The binder covers a patch of the bacterial glycine cleavage system protein H made of short strands and the loops beside them. The surface offers an exposed strand edge and a cluster of hydrophobic side chains, bordered by lysines and arginine. All structures and effects on binding described here are inferred by computation, and none has been observed in an experiment.

Target: MMEKKVVRVLVDATTGPTVSIGQKVKRGQVVGRFPDGSSVTSPVSGIVKACTFDADKHLLCLFIEKESPPGTNSS

Starting nanobody, numbered sequentially rather than by an antibody scheme: QVQLVESGGGLVQAGGSLRLSCAASRRTSRFFTMAWFRQAPGKEREFVAKISSSGGSTTYGDSVKGRFTISRDNAEYLVYLQMDSLKPEDTAVYYCAATYADSDDLSESMYKYWGQGTQVTVSS

The predicted pose of the binder on its target:
Amino acid sequence: MMEKKVVRVLVDATTGPTVSIGQKVKRGQVVGRFPDGSSVTSPVSGIVKACTFDADKHLLCLFIEKESPPGTNSS
Amino acid sequence: QVQLVESGGGLVQAGGSLRLSCAASRRTSRFFTMAWFRQAPGKEREFVAKISSSGGSTTYGDSVKGRFTISRDNAEYLVYLQMDSLKPEDTAVYYCAATYADSDDLSESMYKYWGQGTQVTVSS
């Protein structure tokens, strides 16, 4: 249900993410590195909701919720 | 730099089959979500199929569902598109695409790396 709005992004666990859980991110913002050293960017604007470790891949999985919450009173 | 190279395109009669392959240049590509897109002359690029890095989640465009099968061989950094029951409407340039992200969003903007494309032509 709500997972349809969640994007999962892989980053290298050794260097870790450059963003924190709860942080708002913009599309194109660097969120970490891939194991080949290249920058990993968020493909969407949203909020980092979770970060989980995949020991088999030695990667972190960032869960980014695509939409901004209701706080859109400013324009 | 990740390079993606498609192969297996060609000319085939309607009702026939082709198998496309996509070879990735780096072992880190086993962690990518991999996809096929296609573009017919005068049309926008259209989503065909994707397969997750976790090894089992596949998604197909409505026009190819039941006829095309995406699969991957992570040991060889290969992704395949088996195309059966081909129709003239399947005529297009087929592109392999890759990303370190996975979601229900099928748009091409989710994909970072792209191959140069391979032509598939289906004659009547």

The nanobody's CDR3 runs along the target's R8 to L10 strand, while its CDR1 sits around the target's F34. Each variant is compared with the parent, the best design so far. Swaps are always in the binder, and the residues they contact are the target's.

D104→N leaves predicted affinity about the same. The CDR3 aspartate rests against the target's K4, whereas the neutral asparagine finds no steady partner, so this contact appears dispensable. The parent stays.

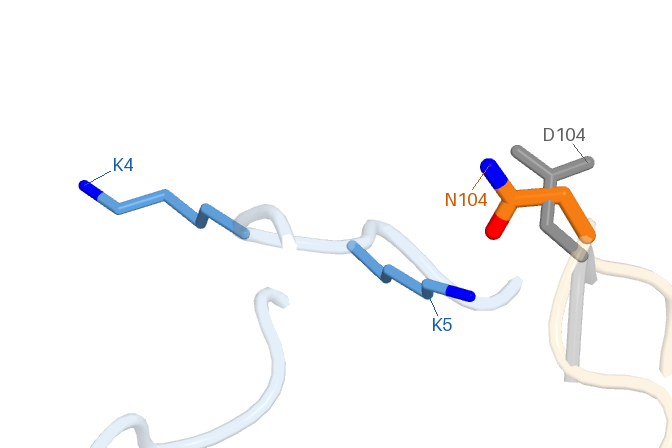
D104→N near the target's K4 and K5, with the old side chain gray, the new one orange and target residues blue. Here and below, any dashes link polar atoms that lie close in one sampled model; the description keeps to bonds found in a majority of the models.

With F31→L + A101→V, predicted affinity increases, and this variant becomes the parent. Leucine in CDR1 keeps the phenylalanine's contacts with F34, K57 and L59, and valine in CDR3 sits on P43 as alanine did. The binder's Y100 gains packing against V9, while its D104, D105 and M110 lose contacts with K4, K66 and V7, respectively. A snugger hydrophobic fit may explain the gain, but neither swap can take the credit alone.

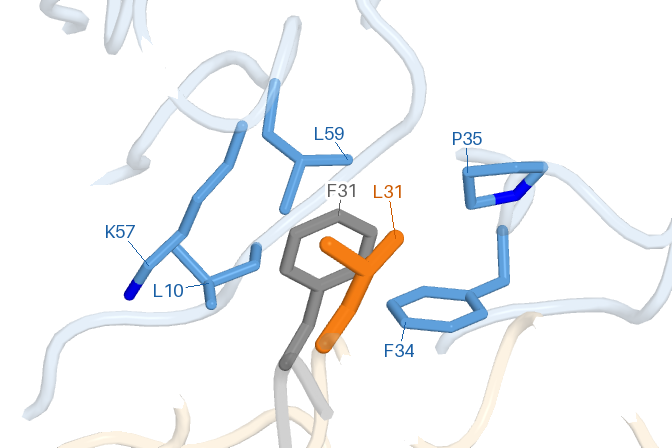
F31→L among the target's L10, F34, P35, K57 and L59.

Y100→F + S109→T has a strongly negative predicted effect. The CDR3 tyrosine packs against V9, F34 and V40, pairs its backbone with L10 and hydrogen-bonds to T41, including its backbone. Phenylalanine, lacking the hydroxyl, loses T41 and V9. Position 109 only grazes R27 and P43 with either residue, so the missing hydroxyl is the likelier cause.

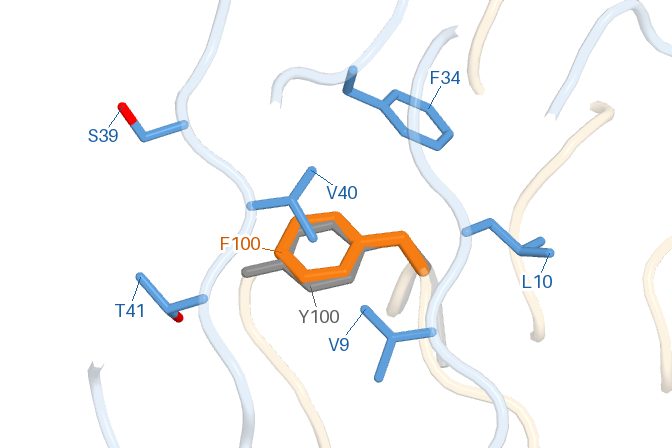
Y100→F with the target's V9, L10, F34, V40 and T41.

Predicted affinity decreases sharply with D102→W + Y113→Q, and the binder can no longer be placed reliably. In the parent, D102 meets R8 through backbone pairing, packing and a salt bridge, while Y113 just brushes S38. The bulky tryptophan or the loss of the tyrosine ring could be responsible.

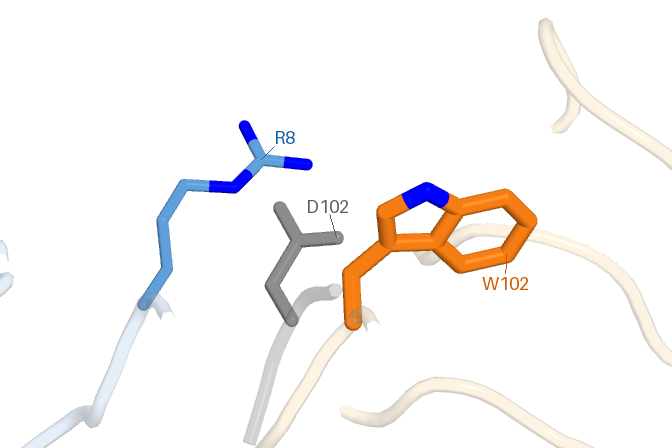
D102→W beside the target's R8.

For Y100→M + D102→V, the predicted effect is negative. Methionine preserves the L10 backbone bond and the packing with F34 and V40, but loses V9 and T41. Valine stays against R8 without the salt bridge. Elsewhere, the binder's D105 regains K66 and its K112 bonds to the S39 backbone, which is evidently too little to compensate.

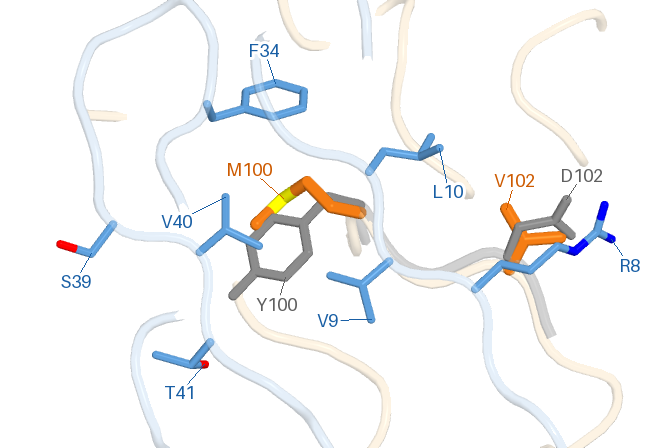
Y100→M + D102→V with the target's R8, V9, L10, F34, V40 and T41.

Y100→S + S103→Y brings a large decrease in predicted affinity and leaves no dependable binding pose. Serine has a hydroxyl but is probably too short to span the space between F34 and T41. At 103, a large ring replaces a small residue lying against V7 and may add crowding.

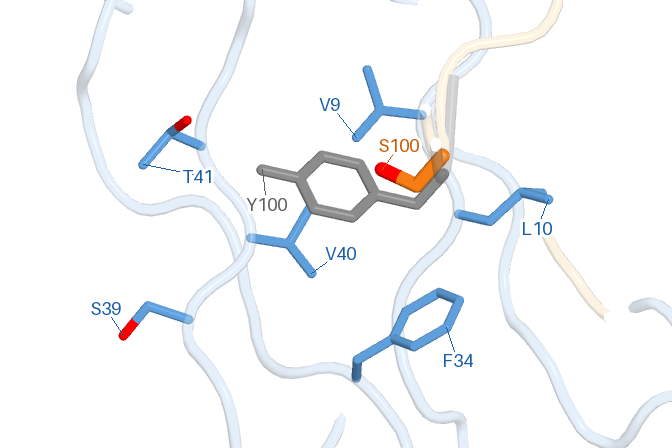
Y100→S near the target's V9, F34, V40 and T41.

The predicted effect of Y100→D + Y113→F is strongly negative, with no trustworthy model of the complex. Aspartate would put a charge among the hydrophobic V9, F34 and V40. That seems more disruptive than removing a hydroxyl that scarcely reaches S38, although the swaps are not separated.

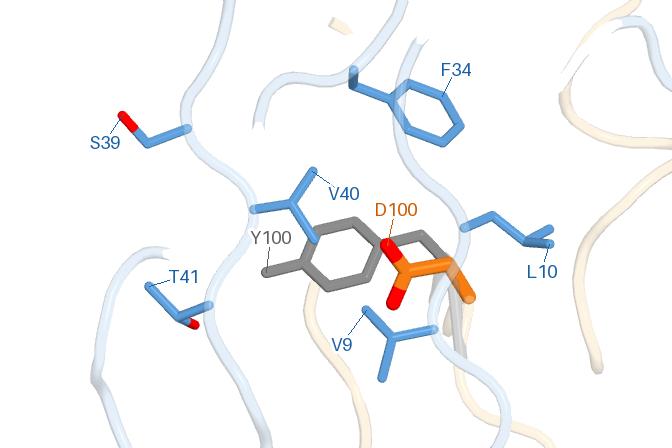
Y100→D near the target's V9, F34, V40 and T41.

T28→H is about neutral for predicted affinity and is not kept. In CDR1, threonine lies against F34 and P35, while histidine shifts to P35 and D36, and the binder's Y100 loses V9. This position seems able to trade one neighbor for another at little cost.

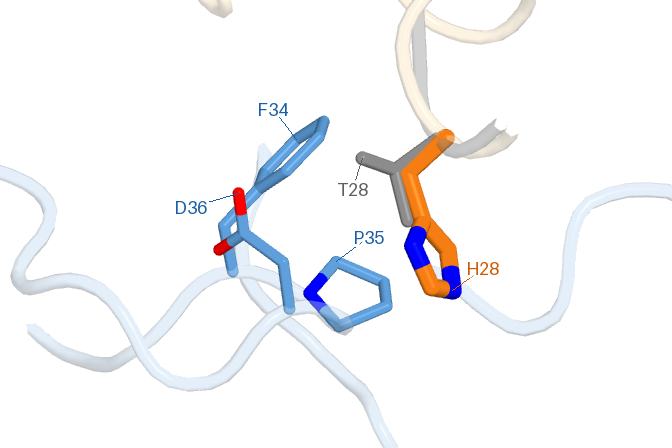
T28→H beside the target's F34, P35 and D36.

D102→K increases predicted affinity and gives the new parent. Lysine keeps the backbone bond and packing with R8 but gives up the salt bridge, and the binder's S53 loses a hydrogen bond to K57. These contacts do not explain the gain. One possibility is that a long side chain lies more comfortably along the arginine, and that the salt bridge was worth little.

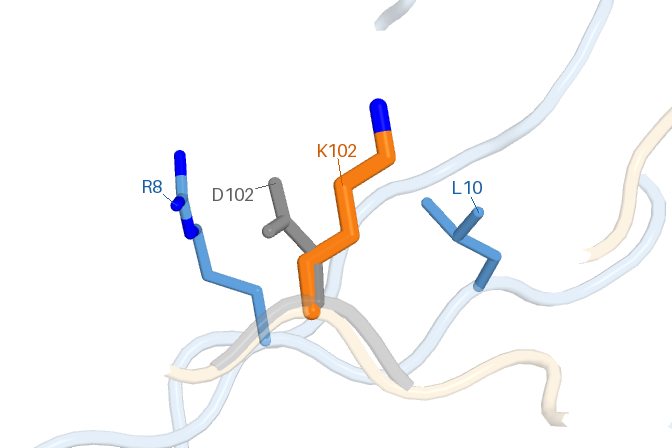
D102→K next to the target's R8 and L10.

Under Y100→H, predicted affinity decreases steeply. Histidine retains the L10 backbone bond and touches F34 and V40, but loses V9 and T41. New hydrogen bonds from the binder's T28 to D36 and K112 to S39 do not make up for it. This lone swap shows that the tyrosine matters, probably because it combines a large ring with a hydroxyl that reaches T41.

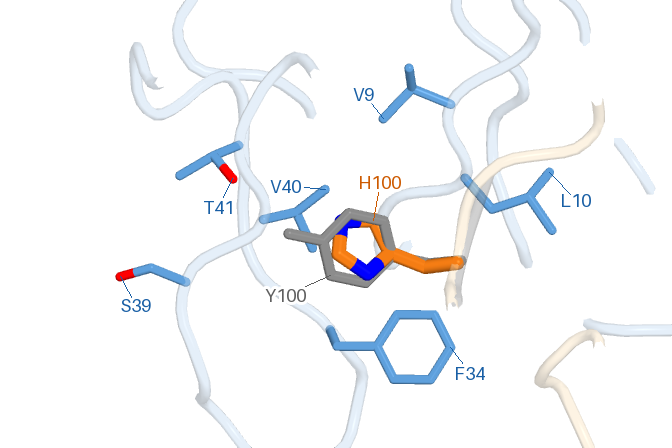
Y100→H with the target's V9, L10, F34, V40 and T41.

Y100→L + Y113→R is strongly negative in its predicted effect, and the binder's placement becomes uncertain. Leucine offers no polar group to T41, and arginine displaces a tyrosine that, in this parent, hydrogen-bonds to S38. Either loss could contribute.

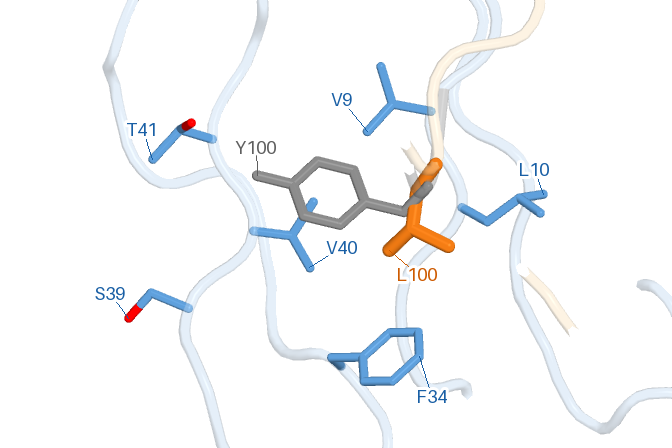
Y100→L near the target's V9, F34, V40 and T41.

A large decrease in predicted affinity follows T28→R + D105→Y, again without a reliable pose. The parent's T28 fits against F34, P35 and D36, and its D105 hardly meets K66. Both replacements are bulkier and make the binder more positive, which may suit this lysine-bordered patch poorly, but the cause is unresolved.

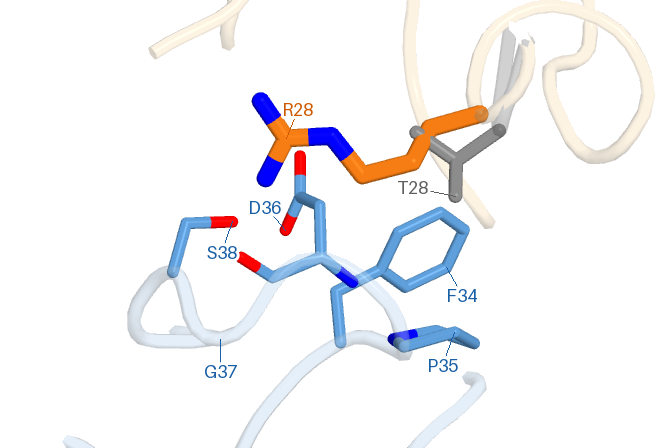
T28→R, overlaid on the parent's pose, beside the target's F34 to S38.

Y113→G decreases predicted affinity by a wide margin. The hydrogen bond to S38 disappears, and the binder's T28 loses contact with F34. Glycine also removes a ring and loosens the backbone at the base of CDR3, so the tyrosine may support the loop as well as touch the target.

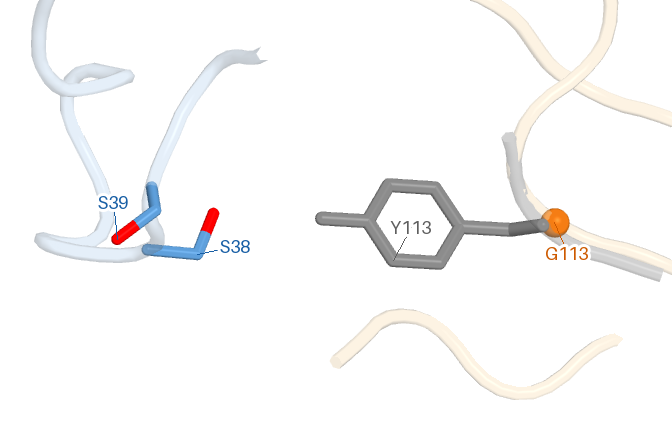
Y113→G beside the target's S38 and S39.

For L31→D, the predicted effect is strongly negative, and no convincing pose remains. Leucine nestles among F34, P35, L59 and K57. Aspartate could in principle pair with that lysine, but burying its charge in such hydrophobic surroundings probably costs much more.

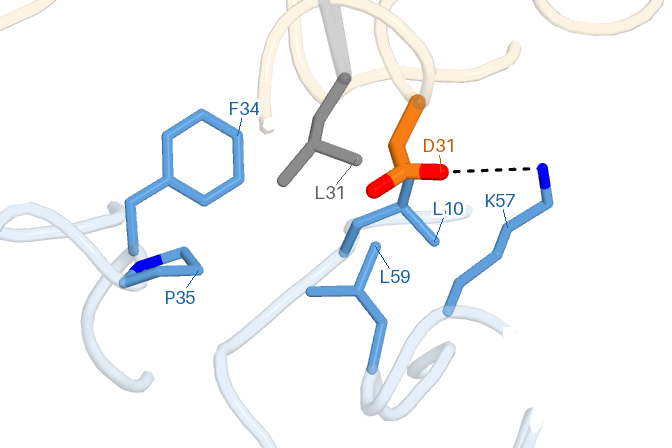
L31→D among the target's L10, F34, P35, K57 and L59.

With L31→I + Y100→H, predicted affinity decreases greatly and the complex cannot be modelled with confidence. Histidine at 100 was already costly alone but still allowed a pose. Isoleucine, which branches closer to the backbone, may therefore fit between F34 and L59 less well than leucine.

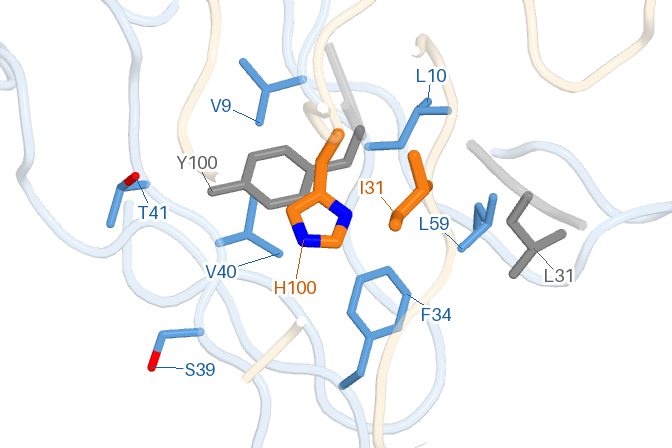
Y100→H + L31→I with the target's V9, F34, V40, T41 and L59.

V101→A + K102→D, which restores two starting residues, has a large negative predicted effect. Alanine still touches P43, and aspartate recovers the R8 salt bridge but loses the packing there. The binder's D105 and M110 regain K66 and V7, while its Y113 loses the S38 bond. The drop exceeds the earlier gain from lysine, hinting that valine's extra bulk also helps.

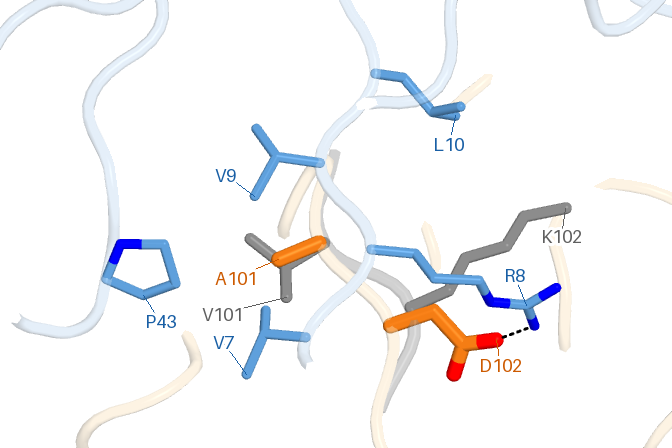
V101→A + K102→D with the target's V7 to L10 and P43.

The predicted effect of T28→Y + Y100→T is strongly negative, with no well-defined pose. Threonine at 100 probably cannot both fill the hydrophobic site and reach T41. That could account for the result, leaving the effect of a tyrosine beside P35 unknown.

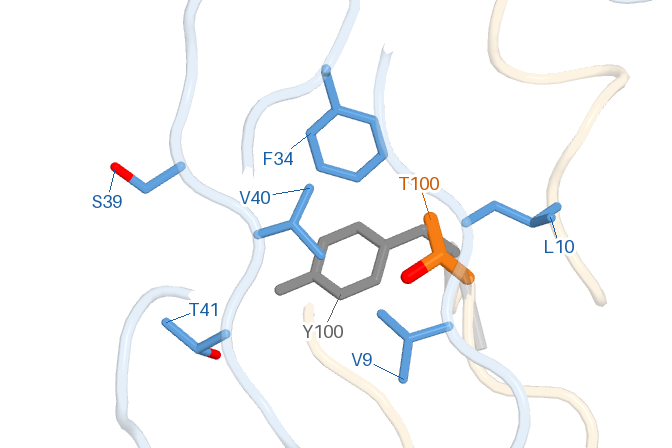
Y100→T near the target's V9, F34, V40 and T41.

K102→E + S109→V leaves predicted affinity essentially unchanged, so the parent stays. Glutamate keeps the R8 backbone bond, packs against R8 and L10, and forms salt bridges with R8 and K57. Valine settles against R27, and the binder's M110 regains V7. The added contacts bring no net gain, and the tie between opposite charges suggests that length matters more than sign at 102, though the valine could mask a difference.

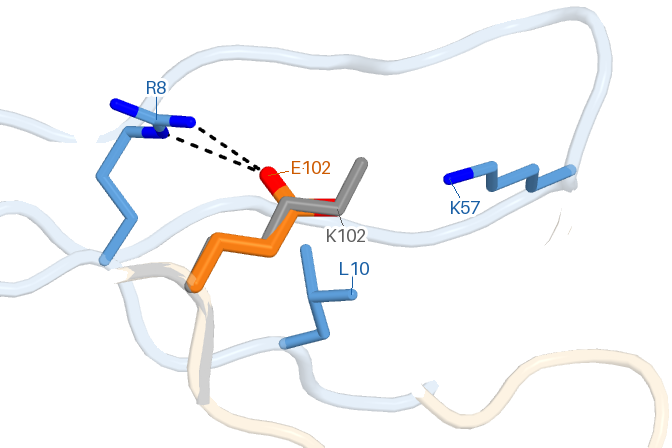
K102→E with the target's R8, L10 and K57.

The best design carries F31→L + A101→V + D102→K. Its predicted affinity is far higher than the starting nanobody's, and its interface is modelled with confidence.

Final sequence: QVQLVESGGGLVQAGGSLRLSCAASRRTSRLFTMAWFRQAPGKEREFVAKISSSGGSTTYGDSVKGRFTISRDNAEYLVYLQMDSLKPEDTAVYYCAATYVKSDDLSESMYKYWGQGTQVTVSS

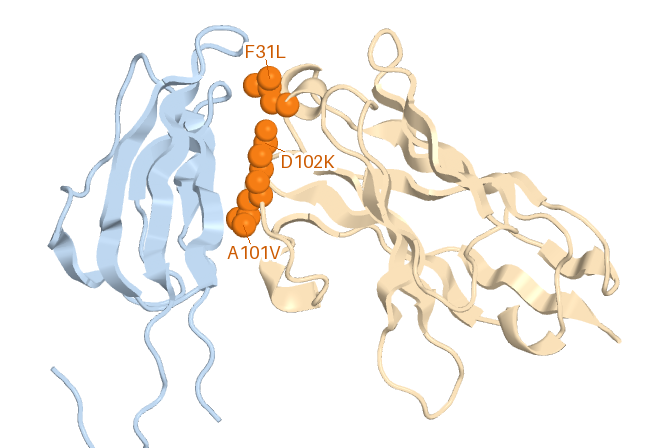
The final complex, with the target pale blue, the binder pale orange and side chains that differ from the start as orange spheres.

For this target, the predictions favor a CDR3 whose backbone pairs with R8 and L10, anchored by a tyrosine at 100 that packs against V9, F34 and V40 and hydrogen-bonds to T41. They also favor leucine at binder position 31 against F34 and L59, probably valine at 101 on P43, a long side chain such as lysine or glutamate at 102 along R8, and tyrosine at 113 by S38. Binder position 104 tolerates asparagine and 28 tolerates histidine, while extra salt bridges show no consistent predicted benefit. The changes to avoid are replacing Y100, putting aspartate in the hydrophobic site at 31 and stripping the side chain from 113.